Researcher: The target is a ribosomal L7Ae/L30e/S12e/Gadd45 family protein from Staphylococcus auricularis.
Target sequence: MMDTKIQNFLGLAMRARKVKSGESVILTDIKKQRIKLVIVAEDAAENTQKLMRNKCASYRIPIRIYGTRDALGQALGKAEAVNIGLTDQGFATKLMSMIDEYRKE
Starting antibody Fv, VH and VL, each numbered sequentially from its own first residue: VH: QVQLVQSGAEVKKPGSSVKVSCKASGYTSEGDSIHWVRQAPGQGLEWIGWIAPAFDFPEYNEKFKGKATITADESTNTAYMELSSLRSEDTAVYYCARIDRSEGLAYWGQGTLVTVSS VL: DIQMTQSPSTLSASVGDRVTITCRSSQSLVDEDGKNYLEWYQQKPGKAPKLLIYKASNLESGVPARFSGSGSGTEFTLTISSLQPDDFATYYCFQTLDTPHTFGQGTKVEVK

Predicted starting complex, target first:
């Protein structure tokens, strides 16, 4: 599942228009250095996770496997979301910090 | 009814710092961001930055990074902006503002005049 | 940064005139939801700005119906259909599509 504070922060980023979703959009914008962080759903197919890990590594983009597709989608307003990208460094840094702190428990 | 009350006018010497406060009173069901805007004498408006207090998450106009530090204390419903290494060109009225459900800056403080003179 | 340019910088008008102020942005203010992230503010000397229009064309609660906003993309207009004595002020456009958020330089509407 997804921590409520993290879900609310992702909602803030979405309302600030700092979030993109969709595999092809994310892959294109990674190449253009517009993506500062990629989140891939925990329930994404293994091939999808591997593709995103490899692409992010090639372009030195941080990546996290976090949240279900339903939880990520709900944070963005409706649809499921398997791949999302943050386009702002401030939001990306804060979100990574929150995810990493949550996982330490 | 949301009201924003700012701290009073300040006269400062170059090289010093100042901390302007912005206290919200009343309840709001919308908007949890606080923005800072400045206006130099006879000039237009300039956005400094904002803070999302629930997340201790400020963002700045790059022009003001290193000059302004924006913080908030949720327990007192007060936001702060500190200006460091003051120079004469920092002389301005500084406003705090909050969004409403429209996401526009619907609530404004009365402004705080900061005068930097030698 | 998104640059916002208003025209004219100063406008002389009489009560009853139709007043039109233009704001141009250096890039489109339309996001993926089709909305324009452009606001209009009124400011009188010694007072804080007052929100008039949000998302290009929506009238803020309590603002007189003689104010209207229009435009999309990179060009926006604030119109006062019949200028009233209370409307002599400076007007600013403001974009919130991307940070830093930026104001236009302002348009002063003064008595002719």
């Amino acid at each position: 599942m997804m921590d409520t504070k993290i879900q609310n922060f992702l909602g803030l980023a979405m309302r600030a228009r700092k979030v993109k979703s969709g595999e092809s959009v994310i892959l294109t914008d990674i190449k253009k250095q517009r993506i500062k962080l990629v989140i891939v759903a925990e329930d994404a197919a293994e091939n999808t996770q591997k593709l995103m890990r490899n692409k992010c590594a090639s372009y030195r983009i941080p990546i996290r496997i976090y949240g279900t597709r339903d939880a990520l989608g709900q944070a963005l307003g409706k649809a499921e979301a398997v791949n999302i990208g943050l386009t702002d460094q401030g939001f990306a840094t804060k979100l990574m910090s929150m995810i990493d702190e949550y996982r330490k428990e | 009814q949301v009201q924003l009350v700012q701290s009073g006018a300040e006269v400062k010497k170059p090289g010093s710092s100042v901390k302007v406060s912005c206290k919200a009173s009343g309840y709001t069901s919308e908007g949890d961001s606080i923005h800072w805007v400045r206006q130099a004498p006879g000039q237009g408006l300039e956005w400094i930055g904002w803070i999302a207090p629930a997340f201790d998450f400020p963002e700045y106009n790059e022009k003001f990074k290193g000059k302004a530090t924006i913080t908030a204390d949720e327990s007192t419903n007060t936001a702060y902006m500190e200006l460091s290494s003051l120079r004469s060109e920092d002389t301005a009225v500084y406003y705090c503002a909050r969004i409403d459900r429209s996401e526009g800056l619907a609530y404004w403080g009365q402004g705080t005049l900061v005068t930097v003179s030698s | 940064d998104i640059q916002m340019t208003q025209s004219p910088s100063t406008l002389s008008a009489s009560v009853g005139d139709r007043v039109t102020i233009t704001c141009r942005s250096s890039q489109s203010l339309v996001d993926e939801d089709g909305k324009n992230y452009l606001e209009w503010y009124q400011q009188k000397p010694g007072k804080a700005p007052k929100l008039l229009i949000y998302k290009a064309s929506n009238l803020e609660s309590g603002v007189p119906a003689r104010f209207s906003g229009s435009g999309s993309g990179t060009e926006f207009t604030l119109t006062i259909s019949s200028l009233q004595p209370d409307d002599f002020a400076t007007y600013y456009c403001f974009q919130t599509l991307d940070t830093p958020h930026t104001f236009g330089q302002g348009t002063k509407v003064e008595v002719k």
Nothing here is measured: the structures and every effect on binding come from a model's predictions. Round one combines VH glycine 31 to leucine, in CDR-H1, with VL threonine 96 to valine, in CDR-L3. Does the pair weaken or strengthen association with the target?

Modeller: Neither, by prediction; it ranks about level, so the starting design remains the parent. VH Gly31 has no steady target contact, while Leu31 packs against target Asn8 and Arg15. VL Val96 keeps the backbone hydrogen bond to target Arg17 that Thr96 makes, which is unsurprising, since the backbone makes it. VH Ala54 also gains a backbone hydrogen bond to target Lys5. The added contacts don't show up as a better rank.

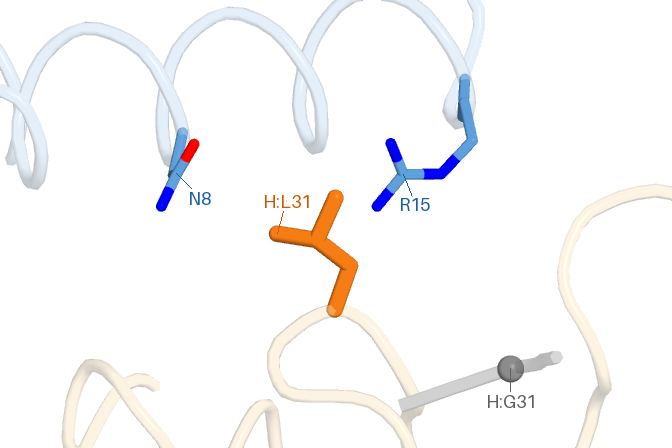
VH glycine 31 to leucine beside target Asn8 and Arg15, with the old binder laid onto the new pose: old side chain gray, new one orange, target residues blue. These views use one predicted model apiece and draw its polar contacts as dashes; a bond that most other predictions lack is treated as absent in the text.

Researcher: Round two places three tyrosines: VH phenylalanine 57 to tyrosine and glutamate 59 to tyrosine, both in CDR-H2, and VL threonine 96 to tyrosine. Is this a gain-of-affinity combination?

Modeller: No, predicted affinity falls sharply, and the parent stays. In the parent, VH Phe57 packs on target Phe9, Gly90, Phe91 and Lys94. VH Glu59 leans on Phe91 but sits near target Asp88, a like charge. The model can't place the triple variant reliably, so its new contacts are unreadable. Bulky Tyr96 may crowd the VL side, but nothing separates the three mutations.

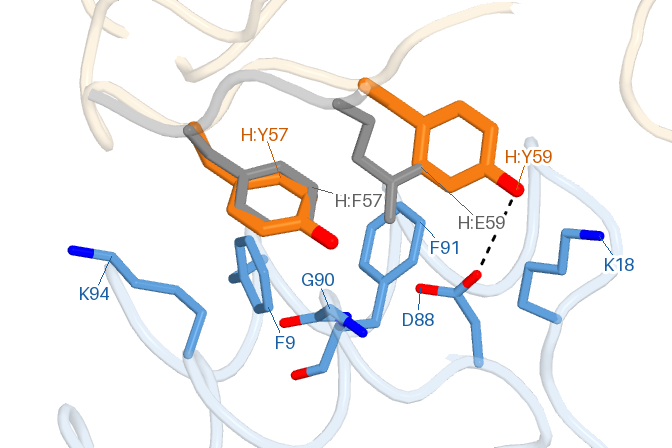
VH phenylalanine 57 to tyrosine and glutamate 59 to tyrosine, with target Phe9, Lys18, Asp88, Gly90, Phe91 and Lys94.

Researcher: Round three keeps VH phenylalanine 57 to tyrosine, now with VH glutamate 103 to threonine in CDR-H3 and VL leucine 97 to isoleucine in CDR-L3. Does this strengthen binding?

Modeller: No, binding is predicted to get weaker, and the parent stays. Tyr57 hydrogen-bonds to target Asp88 and to the backbone of Phe91, but no longer packs on Phe9 or Lys94. VH Glu103 only grazes target Arg15, and Thr103 loses even that. VL Ile97 still brushes Arg17. Elsewhere, VH Glu59 gains a salt bridge with target Lys18, while VL Asp98 loses its own to the same lysine. The new polar contacts probably don't repay the lost packing and charge pairing.

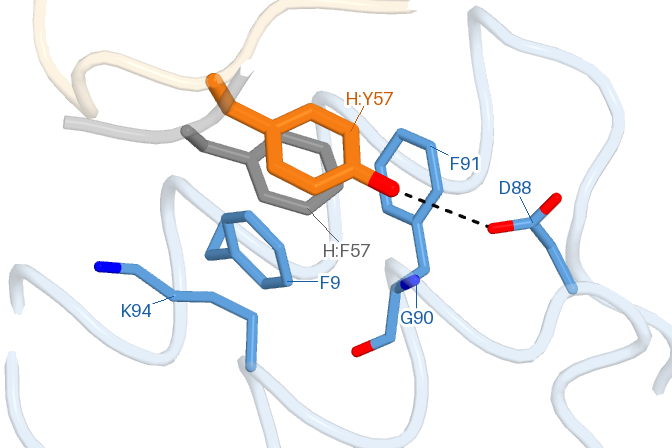
VH phenylalanine 57 to tyrosine, with target Phe9, Asp88, Gly90, Phe91 and Lys94.

Researcher: Round four stays on VL: aspartate 31 to glutamate and glutamate 32 to arginine in CDR-L1, plus threonine 99 to asparagine in CDR-L3. How does it stack up against the parent?

Modeller: Roughly level in the predictions, so the parent is unchanged. Glu31 still packs on target Arg17 and adds a salt bridge to it. Arg32 gives up Glu32's salt bridge with target Lys20, as expected when two positive charges face each other. Asn99 loses Thr99's hydrogen bond to target Lys18, and VL Asp98 drops its salt bridge there too. The gain at Arg17 may offset some of these losses.

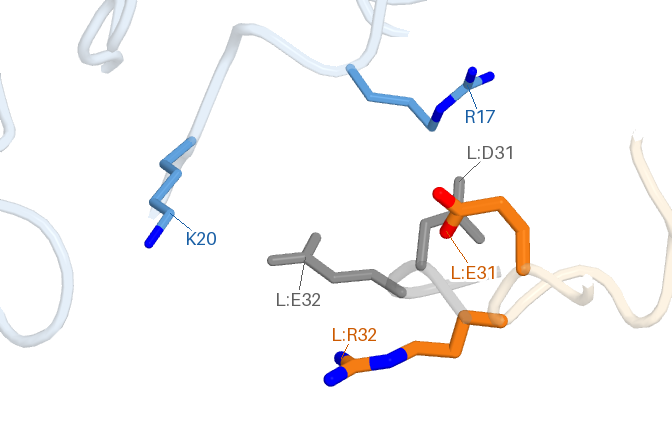
VL aspartate 31 to glutamate and glutamate 32 to arginine, with target Arg17 and Lys20.

Researcher: Round five pairs VH alanine 106 to glycine, in CDR-H3, with VL glutamate 32 to aspartate. Tag it: better, worse or tie?

Modeller: Tie, as predicted, and the parent stays. VH residue 106 has no steady target contact before or after. VL Asp32 keeps the salt bridge with target Lys20, which makes sense because the acid is retained on a shorter side chain.

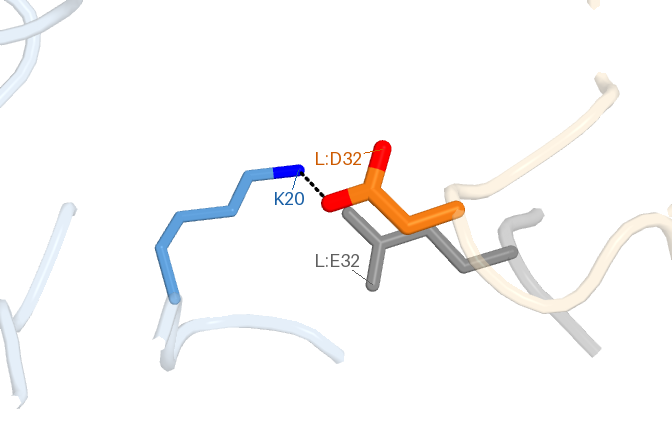
VL glutamate 32 to aspartate beside target Lys20.

Researcher: Round six joins VH serine 33 to threonine, in CDR-H1, with VL threonine 96 to valine. Does the variant weaken or strengthen the association?

Modeller: It strengthens it, by prediction, so both mutations carry forward into a new parent. VH Ser33 has no steady contact, and Thr33 just grazes target Leu12. Val96 again keeps the backbone hydrogen bond to target Arg17. These contacts hardly explain the gain, and the pair doesn't show which mutation matters.

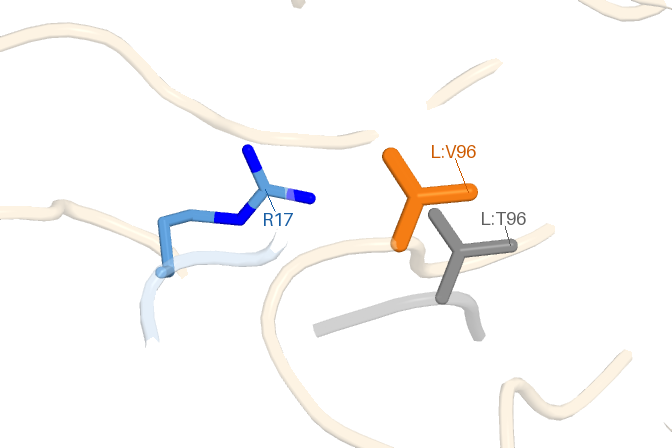
VL threonine 96 to valine beside target Arg17.

Researcher: On that parent, round seven changes two CDR-H2 aromatics: VH phenylalanine 55 to glutamine and phenylalanine 57 to isoleucine. Is this a gain-of-affinity pair?

Modeller: No, it is predicted to reduce affinity greatly, and the parent stays. Phe55 packs on target Lys5, Asn8, Phe9, Leu12 and Met98, and its backbone hydrogen-bonds to Lys94. Phe57 covers Phe9, Gly90, Phe91 and Lys94. The variant has no trustworthy pose. A likely reason is that polar glutamine suits the greasy patch poorly and isoleucine has no ring.

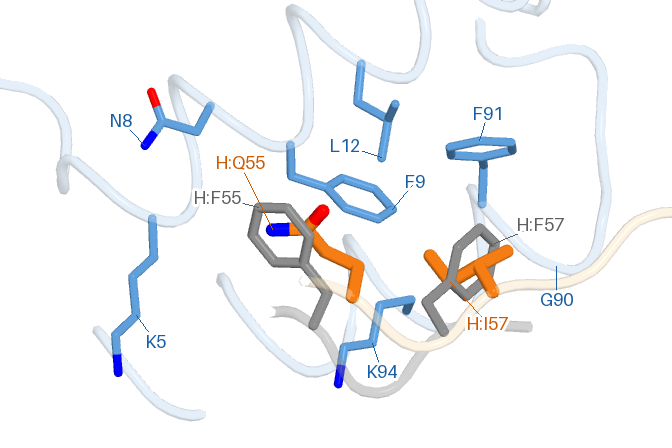
VH phenylalanine 55 to glutamine and phenylalanine 57 to isoleucine, with target Lys5, Asn8, Phe9, Leu12, Gly90, Phe91 and Lys94.

Researcher: Round eight brings together VH glycine 31 to leucine and VL glutamate 32 to aspartate. Does the pair strengthen binding?

Modeller: Yes, binding is predicted to be stronger, and both mutations join the parent. VH Leu31 keeps Gly31's backbone hydrogen bond to target Arg15 and adds packing on Asn8, Leu12 and Arg15. VL Glu32 only skims target Lys20 in this parent, whereas Asp32 forms a salt bridge with it. Added greasy contact and a firmer charge pair both plausibly help, though their shares can't be separated.

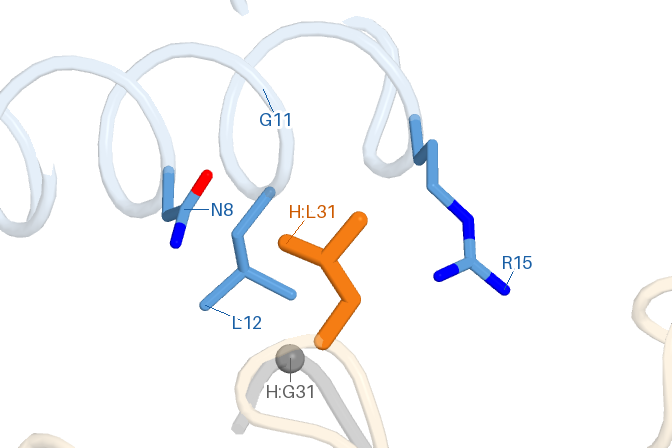
VH glycine 31 to leucine, with target Asn8, Gly11, Leu12 and Arg15.

Researcher: Round nine alters VH threonine 28 to valine and aspartate 32 to glycine, both in CDR-H1. How does it compare with the parent?

Modeller: Behind it, in the predictions, so neither mutation is kept. None of the four side chains, old or new, has a steady target contact, so the contacts don't explain the drop.

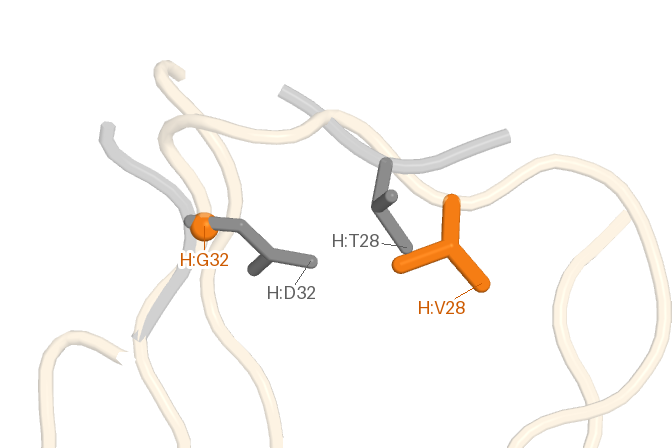
VH threonine 28 to valine and aspartate 32 to glycine, with no target residue close enough to be drawn.

Researcher: Round ten has three VH mutations: glutamate 30 to tyrosine and leucine 31 to aspartate in CDR-H1, and phenylalanine 55 to proline in CDR-H2. Better, worse or tie?

Modeller: Worse, by a wide predicted margin; the parent stays. At stake are Glu30's hydrogen bond to target Asn8, Leu31's packing on Asn8, Leu12 and Arg15, and Phe55's broad contact. The model finds no dependable pose for the variant. Small, ringless proline probably can't replace Phe55's packing, but the three effects remain tangled.

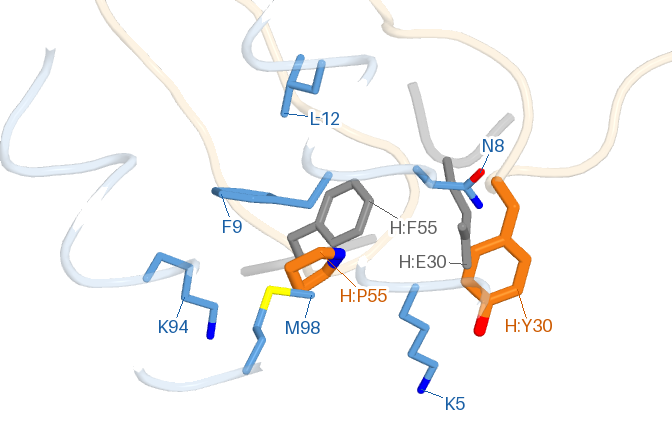
VH phenylalanine 55 to proline and glutamate 30 to tyrosine, with target Lys5, Asn8, Phe9, Leu12, Lys94 and Met98.

Researcher: Round eleven takes VH glutamate 30 to phenylalanine, VH phenylalanine 55 to tyrosine and VL tyrosine 37 to aspartate, the last in CDR-L1. Does it weaken or strengthen the association?

Modeller: It weakens it severely, by prediction, and the parent stays. Phe30 can't offer the side-chain hydrogen bond that Glu30 makes to target Asn8. Asp37 removes the ring that Tyr37 packs on target Arg17. Again the pose is too uncertain to read, so no single mutation can be blamed.

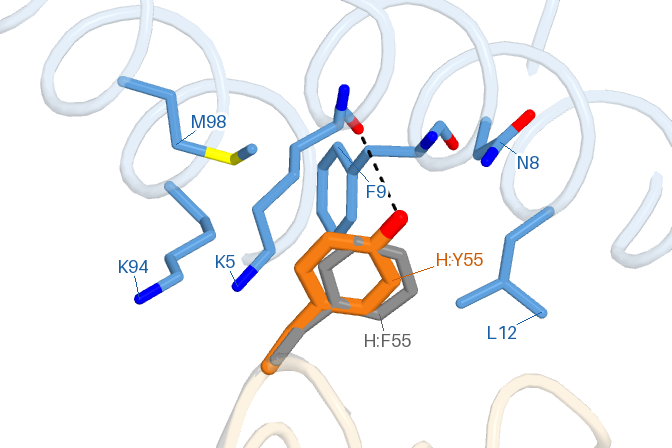
VH phenylalanine 55 to tyrosine, with target Lys5, Asn8, Phe9, Leu12, Lys94 and Met98.

Researcher: Round twelve tries VH glutamate 30 to glutamine with VH tryptophan 50 to tyrosine, the latter in CDR-H2. Is affinity gained?

Modeller: No, predicted affinity drops, and the parent stays. Gln30 loses the hydrogen bond to target Asn8. Trp50 packs on target Ala16 and Phe91, while Tyr50 merely touches Phe91, perhaps because its side chain is smaller. VH Glu59's packing on Phe91 and VL Thr99's hydrogen bond to Lys18 also disappear.

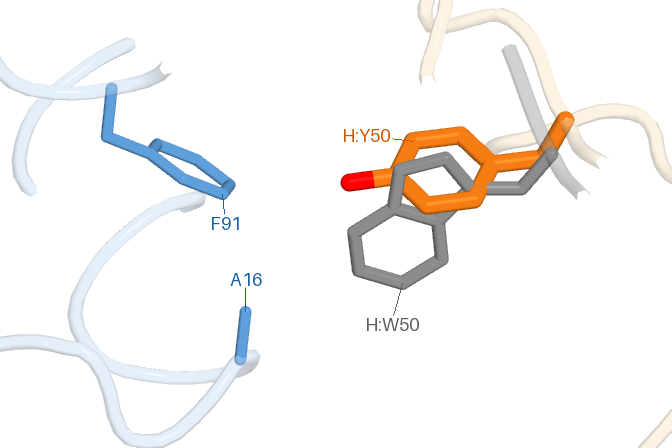
VH tryptophan 50 to tyrosine, with target Ala16 and Phe91.

Researcher: Round thirteen changes VH isoleucine 34 to valine in CDR-H1, proline 58 to methionine in CDR-H2 and isoleucine 99 to threonine in CDR-H3. Does this strengthen binding?

Modeller: Yes, the prediction is stronger binding, and all three mutations enter the parent. The contacts don't explain it: positions 34 and 58 have none that are steady, and Thr99 loses Ile99's faint touch on target Arg15. The Glu59 and Thr99 (VL) contacts lost in round twelve vanish here too, so their loss alone needn't mean a worse rank.

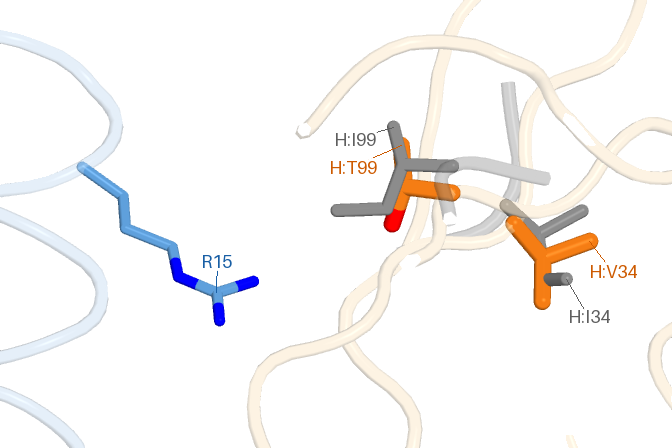
VH isoleucine 99 to threonine and isoleucine 34 to valine, with target Arg15.

Researcher: Against this newest parent, round fourteen sets VH phenylalanine 57 to leucine, VL tyrosine 37 to phenylalanine and VL leucine 97 to asparagine. How does it stack up?

Modeller: Behind the parent, by prediction, so nothing carries over. Leu57 still packs on target Phe9, Gly90 and Phe91 but loses Lys94. VL Phe37 keeps its packing on Arg17, and Asn97 gains backbone and side-chain hydrogen bonds there. However, VL Val96 loses its backbone bond to Arg17, and VH Trp50 loses packing on Leu12. Leucine's missing ring may matter, but the combination leaves that open.

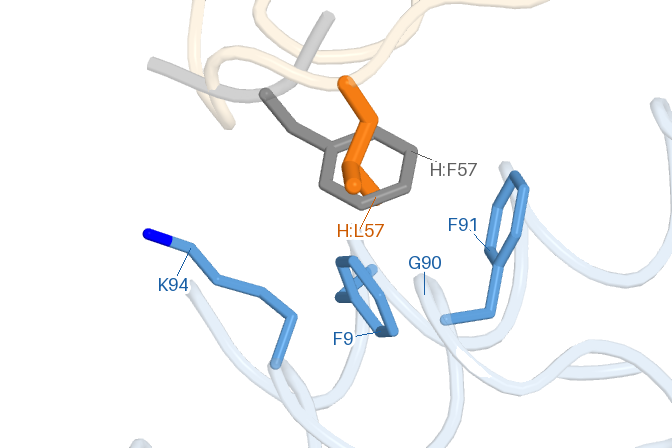
VH phenylalanine 57 to leucine, with target Phe9, Gly90, Phe91 and Lys94.

Researcher: Round fifteen swaps aromatics for aromatics in VH: phenylalanine 55 to tyrosine and phenylalanine 57 to tryptophan. Better, worse or tie?

Modeller: Worse, and far so in the predictions; the parent stays. Here the pose is readable. Trp57 retains all of Phe57's packing partners. Tyr55 keeps target Lys5, Asn8, Phe9 and Met98 but loses Leu12 and the backbone hydrogen bond to Lys94. VH Ala54 also loses its backbone bond to Lys5. Tyrosine's added polar group may sit poorly among greasy neighbors, though tryptophan's extra bulk could contribute.

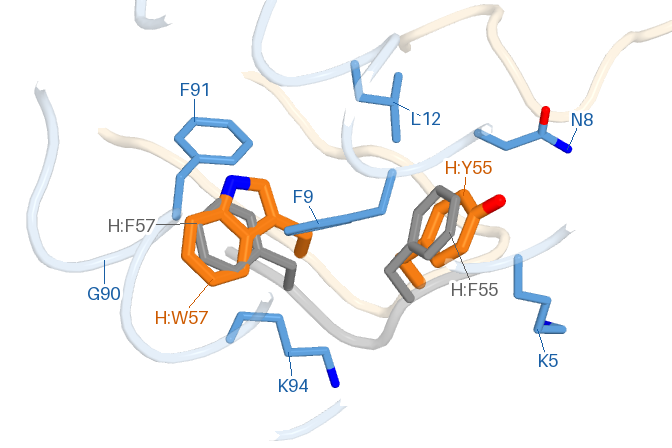
VH phenylalanine 55 to tyrosine and phenylalanine 57 to tryptophan, with target Lys5, Asn8, Phe9, Leu12, Gly90, Phe91 and Lys94.

Researcher: Round sixteen combines VH phenylalanine 55 to methionine with VL leucine 97 to glutamine. Does it weaken or strengthen the association?

Modeller: It weakens it, by prediction, and the parent stays. Met55 still packs on target Asn8, Phe9 and Leu12 but loses Lys5, Met98 and the backbone bond to Lys94. VL Gln97 gains backbone and side-chain hydrogen bonds to Arg17, yet the variant still ranks lower. Methionine is greasy but not aromatic, which probably makes it an incomplete substitute.

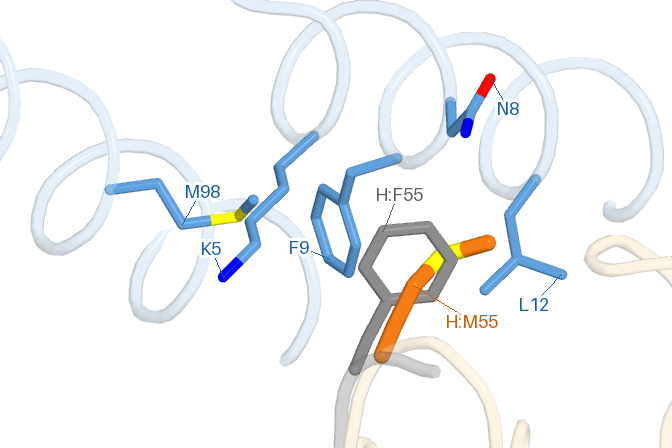
VH phenylalanine 55 to methionine, with target Lys5, Asn8, Phe9, Leu12 and Met98.

Researcher: Which design finishes as the overall best?

Modeller: The parent from round thirteen, predicted to bind far better than the starting design. It carries VH leucine 31, threonine 33, valine 34, methionine 58 and threonine 99, plus VL aspartate 32 and valine 96. Whether it really binds is unknown.
Final design, VH and VL: VH: QVQLVQSGAEVKKPGSSVKVSCKASGYTSELDTVHWVRQAPGQGLEWIGWIAPAFDFMEYNEKFKGKATITADESTNTAYMELSSLRSEDTAVYYCARTDRSEGLAYWGQGTLVTVSS VL: DIQMTQSPSTLSASVGDRVTITCRSSQSLVDDDGKNYLEWYQQKPGKAPKLLIYKASNLESGVPARFSGSGSGTEFTLTISSLQPDDFATYYCFQVLDTPHTFGQGTKVEVK

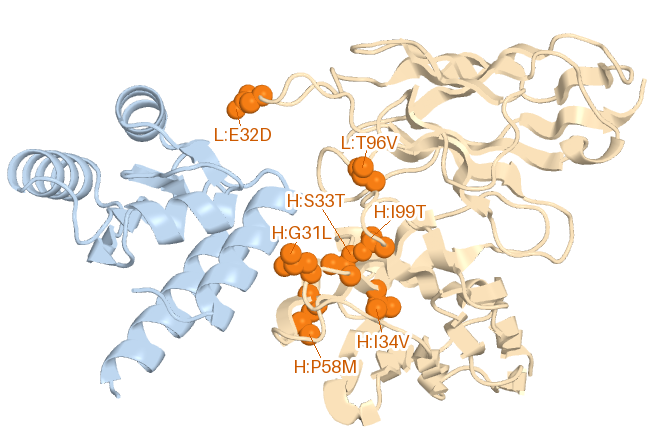
The whole final complex, target pale blue and binder pale orange, with side chains that differ from the start as orange spheres.

Researcher: So what does this target want from a binder?

Modeller: The predictions favor a greasy, aromatic center on VH, ringed by charge pairs. Keep phenylalanine at VH 55 and 57, against the target patch around Phe9, Leu12, Phe91 and Met98. Every replacement tried at either position ranks lower, though always alongside other mutations. Keep tryptophan at VH 50 as well; its one replacement also ranks lower, in a pair.

At VH 31, leucine is favored for packing near Asn8, Leu12 and Arg15, although its first appearance only ties. Glutamate at VH 30 can hydrogen-bond to Asn8, and all three substitutes fall in weaker combinations.

The target's Arg15, Arg17, Lys18 and Lys20 suit acids, as at VL 31, 32 and 98. Still, arginine at VL 32 only ties, so that salt bridge seems helpful rather than essential. An aromatic at VL 37 can pack on Arg17, and small valine is tolerated at VL 96.

Avoid polar or ringless side chains at VH 55 and 57, and don't expect extra hydrogen bonds to Arg17 to make up for lost packing. Finally, test positions without contacts too: rounds nine and thirteen shift the predicted rank for reasons the contacts don't show.